# Mutational analysis of a minibinder against Holosalinivirus single-strand binding protein

The target is the single-strand binding protein of Holosalinivirus.

Target sequence: MGSLNKAQIIGNLGEDPQLRQTGGGDSVCNMSVATNESYTRDDGTEVQNTEWHDVVAWGRLGEICTEYLSKGSSLYVEGKIVTNKYTDSDGIERYSTEIKAQEVTFLGGNDSGAPRGDGAPTSQSASAGGGGPDDGRKPGEDFEPDDELPF

Starting binder sequence: LLRRIKRQQERIRAYLRRLLRAVRRAAGDPEARRRLLRELVRDFDRSLDALVDLQAAAFDRDEEAYRYLRQAYRINRQYYRYYKRELAAAQ

Predicted structure:
Amino acid sequence: MGSLNKAQIIGNLGEDPQLRQTGGGDSVCNMSVATNESYTRDDGTEVQNTEWHDVVAWGRLGEICTEYLSKGSSLYVEGKIVTNKYTDSDGIERYSTEIKAQEVTFLGGNDSGAPRGDGAPTSQSASAGGGGPDDGRKPGEDFEPDDELPF
Amino acid sequence: LLRRIKRQQERIRAYLRRLLRAVRRAAGDPEARRRLLRELVRDFDRSLDALVDLQAAAFDRDEEAYRYLRQAYRINRQYYRYYKRELAAAQ
């Protein structure tokens, strides 16, 4: 009997993809993806839940993500859940979870630099409205480093 | 492989910690702080490049080393982004 480690999300980028390349030409792309859920409470109040996901894409997939996606872009991500642990300078164990992407599908419908007759995805404001950049505060944005650098 | 990586990271960390402390000590001297922040940001950037090289080497070959390197990369990137913002605010 095998096991399965797979996460699937559809959401919007909170910032432009962050690409770095190795000396050998490999690429790594780091992305932050917001998923939003809304529901109506019994009293008619609308509630929005935003969950932030760290996504890493390697190689050609990472290059393509960087080339075609930007802040607010809608995407489907499928990949492996990876959780890492370290002990900070105060002796407290910290955990971080990310998705190592195996597949990314672009849902915004835009191409790389060619103008379209409609002039762009016309629904981008609708996608941004649910998880707007100023509204989607990612865990860790309040990070204040000490001078003990744990790594 | 992982043991060698950790030794390399300890040397880089020791260097970066000295710069971090120097920036803290320069709090009362805006010009010196700005100069040190430029150096700090540049050297964190170089650290991230080195970490990416190591991640690529470990990717799909040494899962323990890869996990360590991902965590090192994430923490160094948090510092890099924080101090890059600090540098922008100091100019």
């Amino acid at each position: 009997m095998g096991s399965l480690n797979k996460a699937q999300i559809i959401g919007n980028l909170g910032e432009d993809p962050q690409l770095r390349q190795t000396g050998g030409g490999d690429s790594v792309c780091n992305m932050s993806v917001a998923t939003n859920e809304s529901y109506t409470r019994d009293d008619g109040t609308e509630v929005q839940n935003t969950e932030w996901h760290d996504v890493v894409a390697w190689g050609r997939l990472g290059e393509i993500c960087t080339e075609y996606l930007s802040k607010g872009s809608s995407l489907y991500v499928e990949g492996k859940i990876v959780t890492n642990k370290y002990t900070d300078s105060d002796g407290i164990e910290r955990y971080s979870t990310e998705i190592k992407a195996q597949e990314v599908t672009f849902l915004g419908g835009n191409d790389s630099g060619a103008p379209r007759g409609d002039g762009a995805p016309t629904s981008q404001s609708a996608s941004a409205g649910g998880g707007g950049p100023d509204d989607g505060r990612k865990p860790g944005e309040d990070f204040e480093p000490d001078d003990e650098l744990p790594f | 492989l992982l043991r060698r990586i950790k030794r390399q990271q300890e040397r880089i960390r020791a260097y970066l910690r000295r710069l971090l402390r120097a920036v803290r000590r320069a709090a009362g001297d805006p010009e010196a702080r700005r100069r040190l922040l430029r150096e700090l940001v540049r050297d964190f950037d170089r650290s991230l490049d080195a970490l990416v090289d190591l991640q690529a080497a470990a990717f799909d070959r040494d899962e323990e080393a890869y996990r360590y390197l991902r965590q090192a990369y994430r923490i160094n990137r948090q510092y890099y982004r924080y101090y890059k913002r600090e540098l922008a605010a100091a100019q």

Nothing here rests on binding measurements, and every structure and outcome is a prediction.

## 1. R24K

Computed binding holds steady with R24K. In the starting design, which is the first baseline, R24 on binder helix 1 forms a salt bridge with D147 in the target's acidic tail. Lysine keeps the positive charge but only grazes D147, which suggests that this bridge contributes little. The baseline is unchanged.

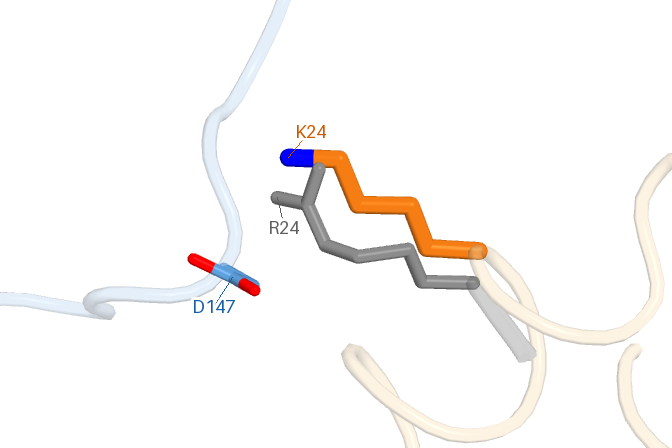
R24K beside target D147, with the old side chain in gray, the new one in orange and target residues in blue. Only one of the repeated predictions is pictured each time, with dashes for its possible hydrogen bonds; the text goes by what most predictions agree on, which may be fewer bonds.

## 2. R74K

The R74K mutant is, by the model, about as likely to bind as the baseline. R74, on binder helix 3, makes salt bridges with target D54 and E98 and a hydrogen bond to target S96. Lysine reproduces all of these, so either basic side chain appears to suit this acidic patch. The mutation is not carried forward.

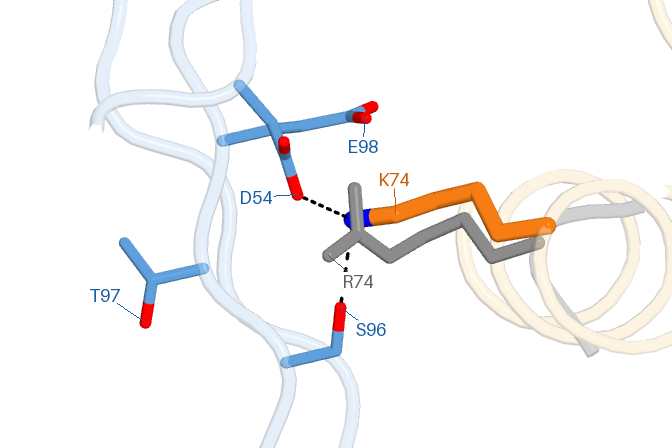
R74K with target D54, S96, T97 and E98.

## 3. R67Y

R67Y is expected to hurt binding. The arginine, on binder helix 3, lies against target V82 and donates a hydrogen bond to the backbone of target T83. Tyrosine keeps only the V82 contact. It also removes a positive charge from the vicinity of target K80, but that relief seems not to compensate for the lost bond. R67 stays.

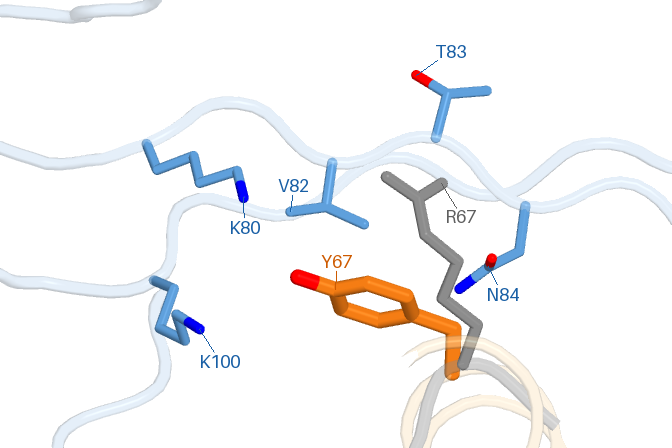
R67Y among target K80, V82, T83, N84 and K100.

## 4. D53E

D53E brings a predicted gain. At this position on binder helix 2, aspartate and glutamate both touch target T22 and hydrogen-bond to the backbone of target G23, while binder V52 loses its contact with T22 in the mutant. The contacts therefore do not explain the improvement, although glutamate's greater helix propensity may contribute. This mutant becomes the baseline.

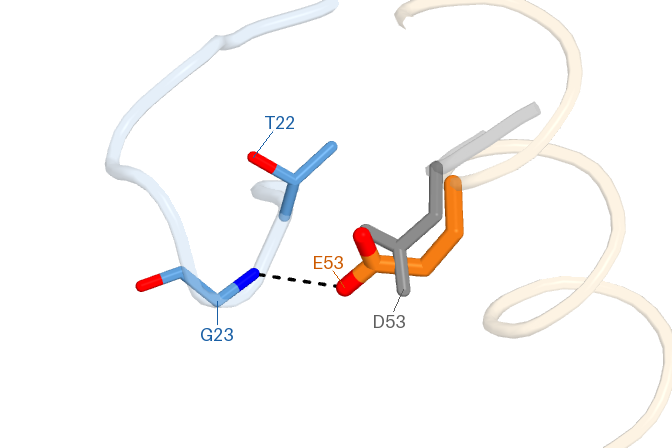
D53E next to target T22 and G23.

## 5. D49W

With D49W, computed binding falls sharply. D49, on binder helix 2, forms a salt bridge with target R20, whereas the model cannot place the tryptophan mutant on the target with any certainty. Its contacts are thus unknown, but the missing charge, the bulk of the indole ring or both could be responsible. The baseline retains D49.

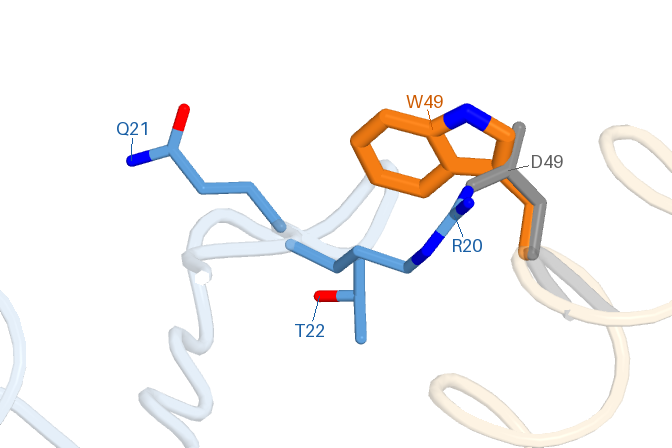
D49W, laid onto the baseline's pose, with target R20, Q21 and T22.

## 6. D45S

By the model, D45S leaves the binder less likely to bind. D45 sits one helical turn from binder D49 and engages the same target residue, R20, through a salt bridge and a hydrogen bond. Serine, short and uncharged, hardly reaches it. Together with the previous mutant, this suggests that R20 is best met by a pair of carboxylates, and D45 is kept.

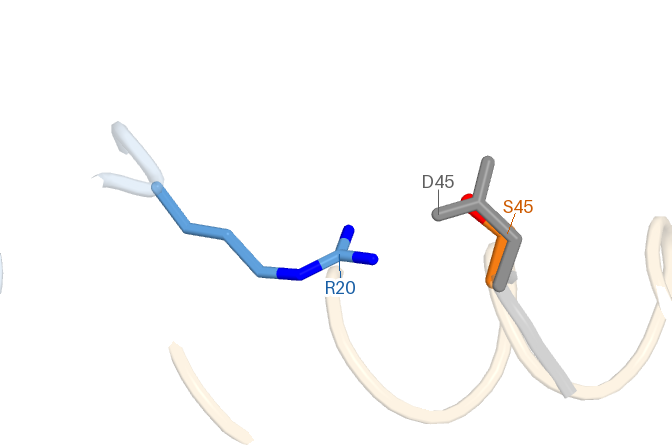
D45S facing target R20.

## 7. Y83F

Y83F is predicted to be neutral. Y83, toward the end of binder helix 3, rests against P145 in the target's tail, and phenylalanine does the same. The contact presumably depends on the ring and has no need of the hydroxyl. The baseline does not change.

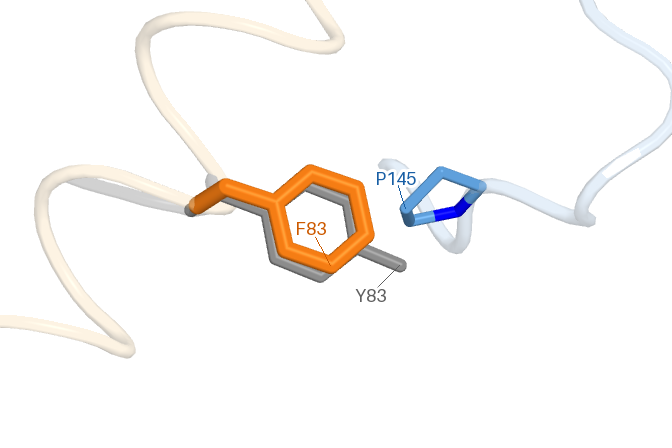
Y83F against target P145.

## 8. Q55G

Computed binding goes up with Q55G. The glutamine on binder helix 2 leans on target W58, a contact that glycine all but abandons. Nearby, binder D49 and V52 gain contacts with target T22, and V52 also reaches target D26. In exchange, binder E53 loses its hydrogen bond to target G23, and binder R77 its salt bridge with target E15.

Glycine usually destabilizes a helix, but here removing the side chain may let helix 2 settle more snugly against the target's strands. The baseline now carries D53E/Q55G.

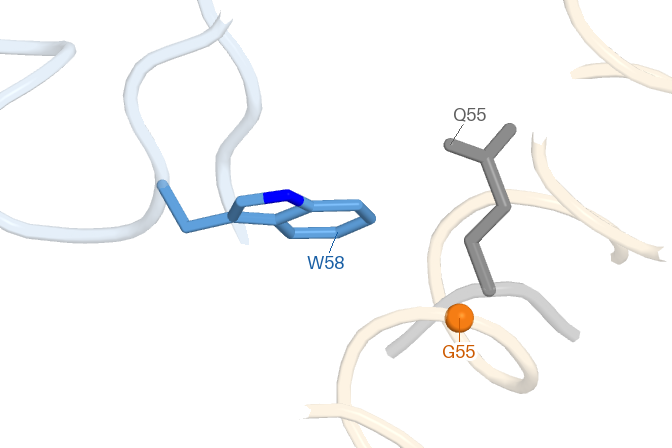
Q55G beside target W58.

## 9. Q71N

Q71N produces neither a predicted gain nor a loss. Q71, on binder helix 3, touches target N84, Y86 and F151 and hydrogen-bonds to target S96. The shorter asparagine keeps N84 and F151, gives up Y86 and S96, and finds a hydrogen bond to the backbone of target K85. One polar contact appears to stand in for another, and the baseline is left as it is.

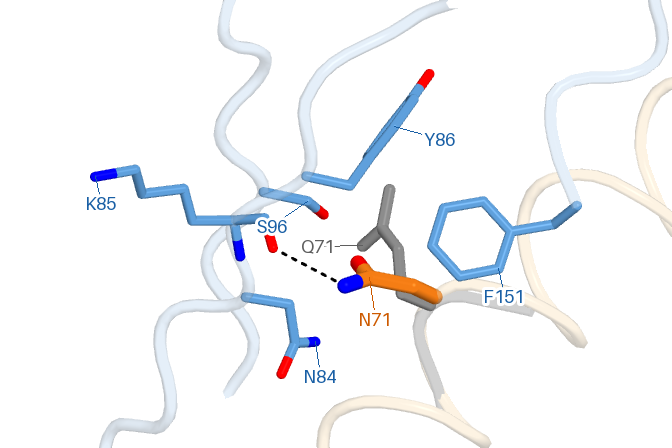
Q71N with target N84, K85, Y86, S96 and F151.

## 10. I12A/E39R/Q71N/R77D

The combination I12A/E39R/Q71N/R77D is expected to help binding. Binder positions 12, on helix 1, and 39, on helix 2, have no consistent contact with the target before or after mutation. On helix 3, N71 keeps the glutamine's contacts with target N84, Y86 and F151 but lacks its bond to S96. R77D gives up a contact with target Q18, and binder Y73 no longer touches target R20.

These contacts offer no clear reason for the gain. Q71N was neutral alone and the other mutations are not tested separately, so none can be credited individually. All four enter the baseline.

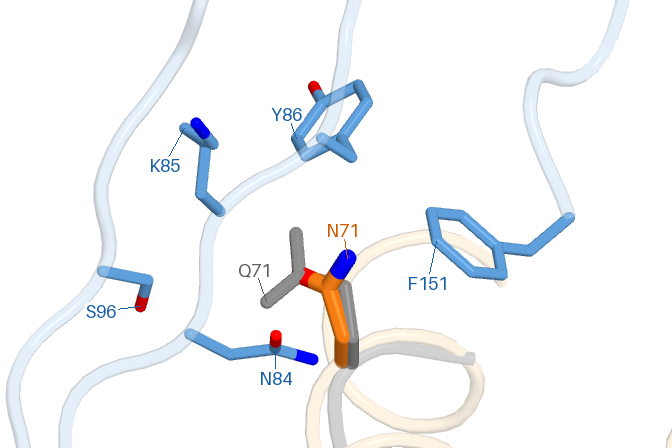
Q71N, one of the mutations in this mutant, with target N84, K85, Y86, S96 and F151.

## 11. F59G

F59G leaves computed binding essentially where it was. F59, in the loop between binder helices 2 and 3, lies against target W58 and K100, while glycine merely brushes K100. Binder E63 also loses its salt bridge with K100, and binder Y66 gains a contact with target V82. The phenyl ring seems dispensable, perhaps because Y66 also covers W58 and K100. The mutation is not adopted.

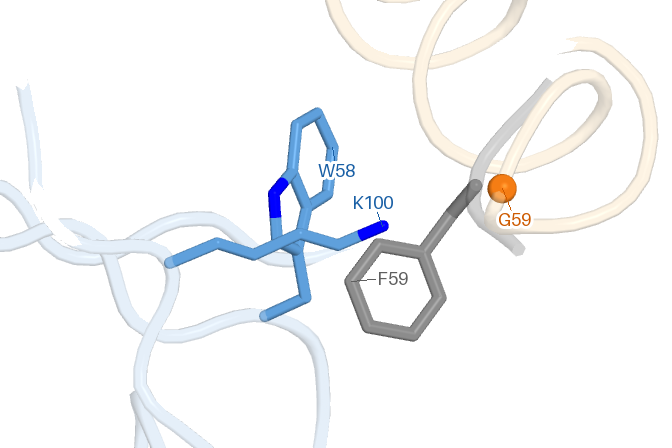
F59G near target W58 and K100.

## 12. D43A

The model finds D43A no more or less likely to bind. Neither aspartate nor alanine at this position on binder helix 2 engages the target, which probably accounts for the result. Elsewhere, binder R13 trades hydrogen bonds to the backbone of target E148 and L149 for one to F151, with no apparent net effect. The baseline keeps D43.

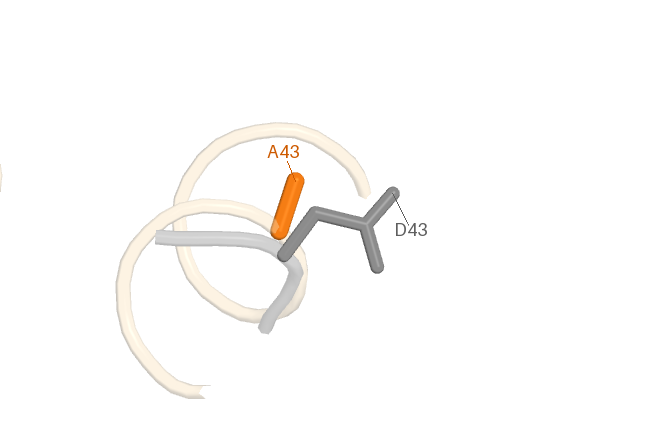
D43A, with no target residue close enough to be drawn.

## 13. Y82R

A predicted loss follows from Y82R. On binder helix 3, Y82 presses against F143 and P145 of the target's tail, whereas arginine makes no lasting contact. The pose shifts, and binder R13 loses its hydrogen bonds to the backbone of target E148 and L149. Although the tail is acidic, these two residues are nonpolar and appear better served by an aromatic ring than by a positive charge. Y82 is retained.

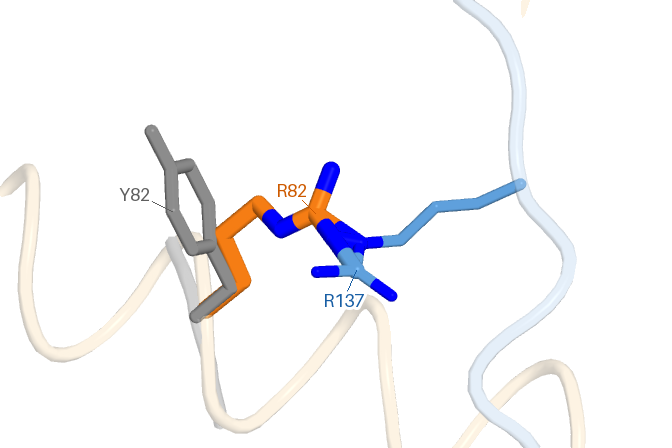
Y82R with target R137, the old binder being laid onto the new pose.

## 14. R21N/N76M/Y79F/Y83F

R21N/N76M/Y79F/Y83F makes the binder far less likely to bind, according to the model. In the baseline, all four positions face the target's tail. R21, on binder helix 1, touches D147 and forms a salt bridge with E148. On binder helix 3, N76 hydrogen-bonds to the backbone of F151, and Y83 meets P145. None of their replacements stays in contact with the target.

Binder Y79 lies among target F143, P145, D146, L149 and P150, with hydrogen bonds to D146 and the L149 backbone. Phenylalanine, lacking the hydroxyl, retains only the P150 contact. Removing so many polar anchors at once plausibly releases much of the tail. Y83F was neutral on an earlier baseline, but the loss cannot be assigned to any one mutation. The set is discarded.

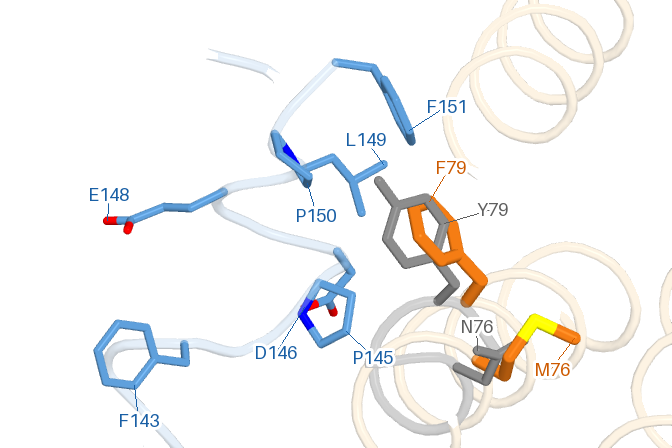
Y79F and N76M with target F143, P145, D146, E148, L149, P150 and F151.

## 15. Y83H

Y83H has no appreciable effect on computed binding. Histidine rests on target P145 as tyrosine does, and binder R17 picks up a contact with target L149. As with phenylalanine, another flat ring seems adequate against the proline. The baseline stands.

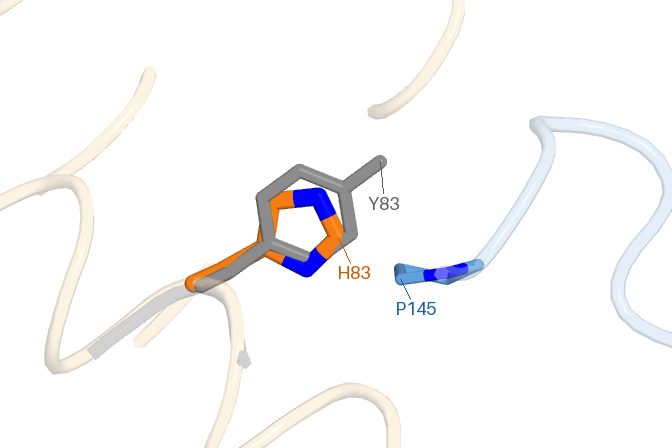
Y83H against target P145.

## The resulting design

The best design is mutant 10, which differs from the start by I12A/E39R/D53E/Q55G/Q71N/R77D. By the model, it is far more likely to bind than the starting design, and its interface is predicted with confidence.

Final binder sequence: LLRRIKRQQERARAYLRRLLRAVRRAAGDPEARRRLLRRLVRDFDRSLDALVELGAAAFDRDEEAYRYLRNAYRINDQYYRYYKRELAAAQ

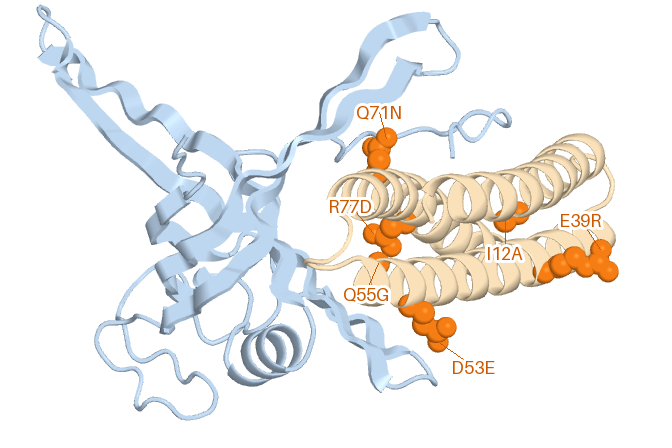
The whole final complex, with the target in pale blue, the binder in pale orange and the side chains that differ from the start as orange spheres.

## What the target wants from a binder

The predictions favor a binder that holds both the target's strands and its tail. On the strands, they favor acidic side chains at binder positions 45 and 49 to pair with target R20, with glutamate at 53 and glycine at 55. Arginine is preferred to tyrosine at binder position 67, while arginine and lysine serve equally at 74. Binder Y66 and R70 meet target W58 and E98, respectively, although neither is tested by mutation.

Along the tail, the predictions favor an aromatic ring at binder position 82, against target F143 and P145, and accept tyrosine, phenylalanine or histidine at 83. Binder R21, N76 and Y79 supply charge pairing and hydrogen bonds, and are best preserved as a group because their separate contributions are unresolved. Binder R13 and I75, also untested, flank the tail's last residues.

The single mutations tried at binder positions 24, 43, 59 and 71 are tolerated. The changes that the predictions argue against are a bulky, uncharged residue at 49, loss of the carboxylate at 45, tyrosine at 67, arginine at 82, and wholesale removal of the polar groups that hold the tail.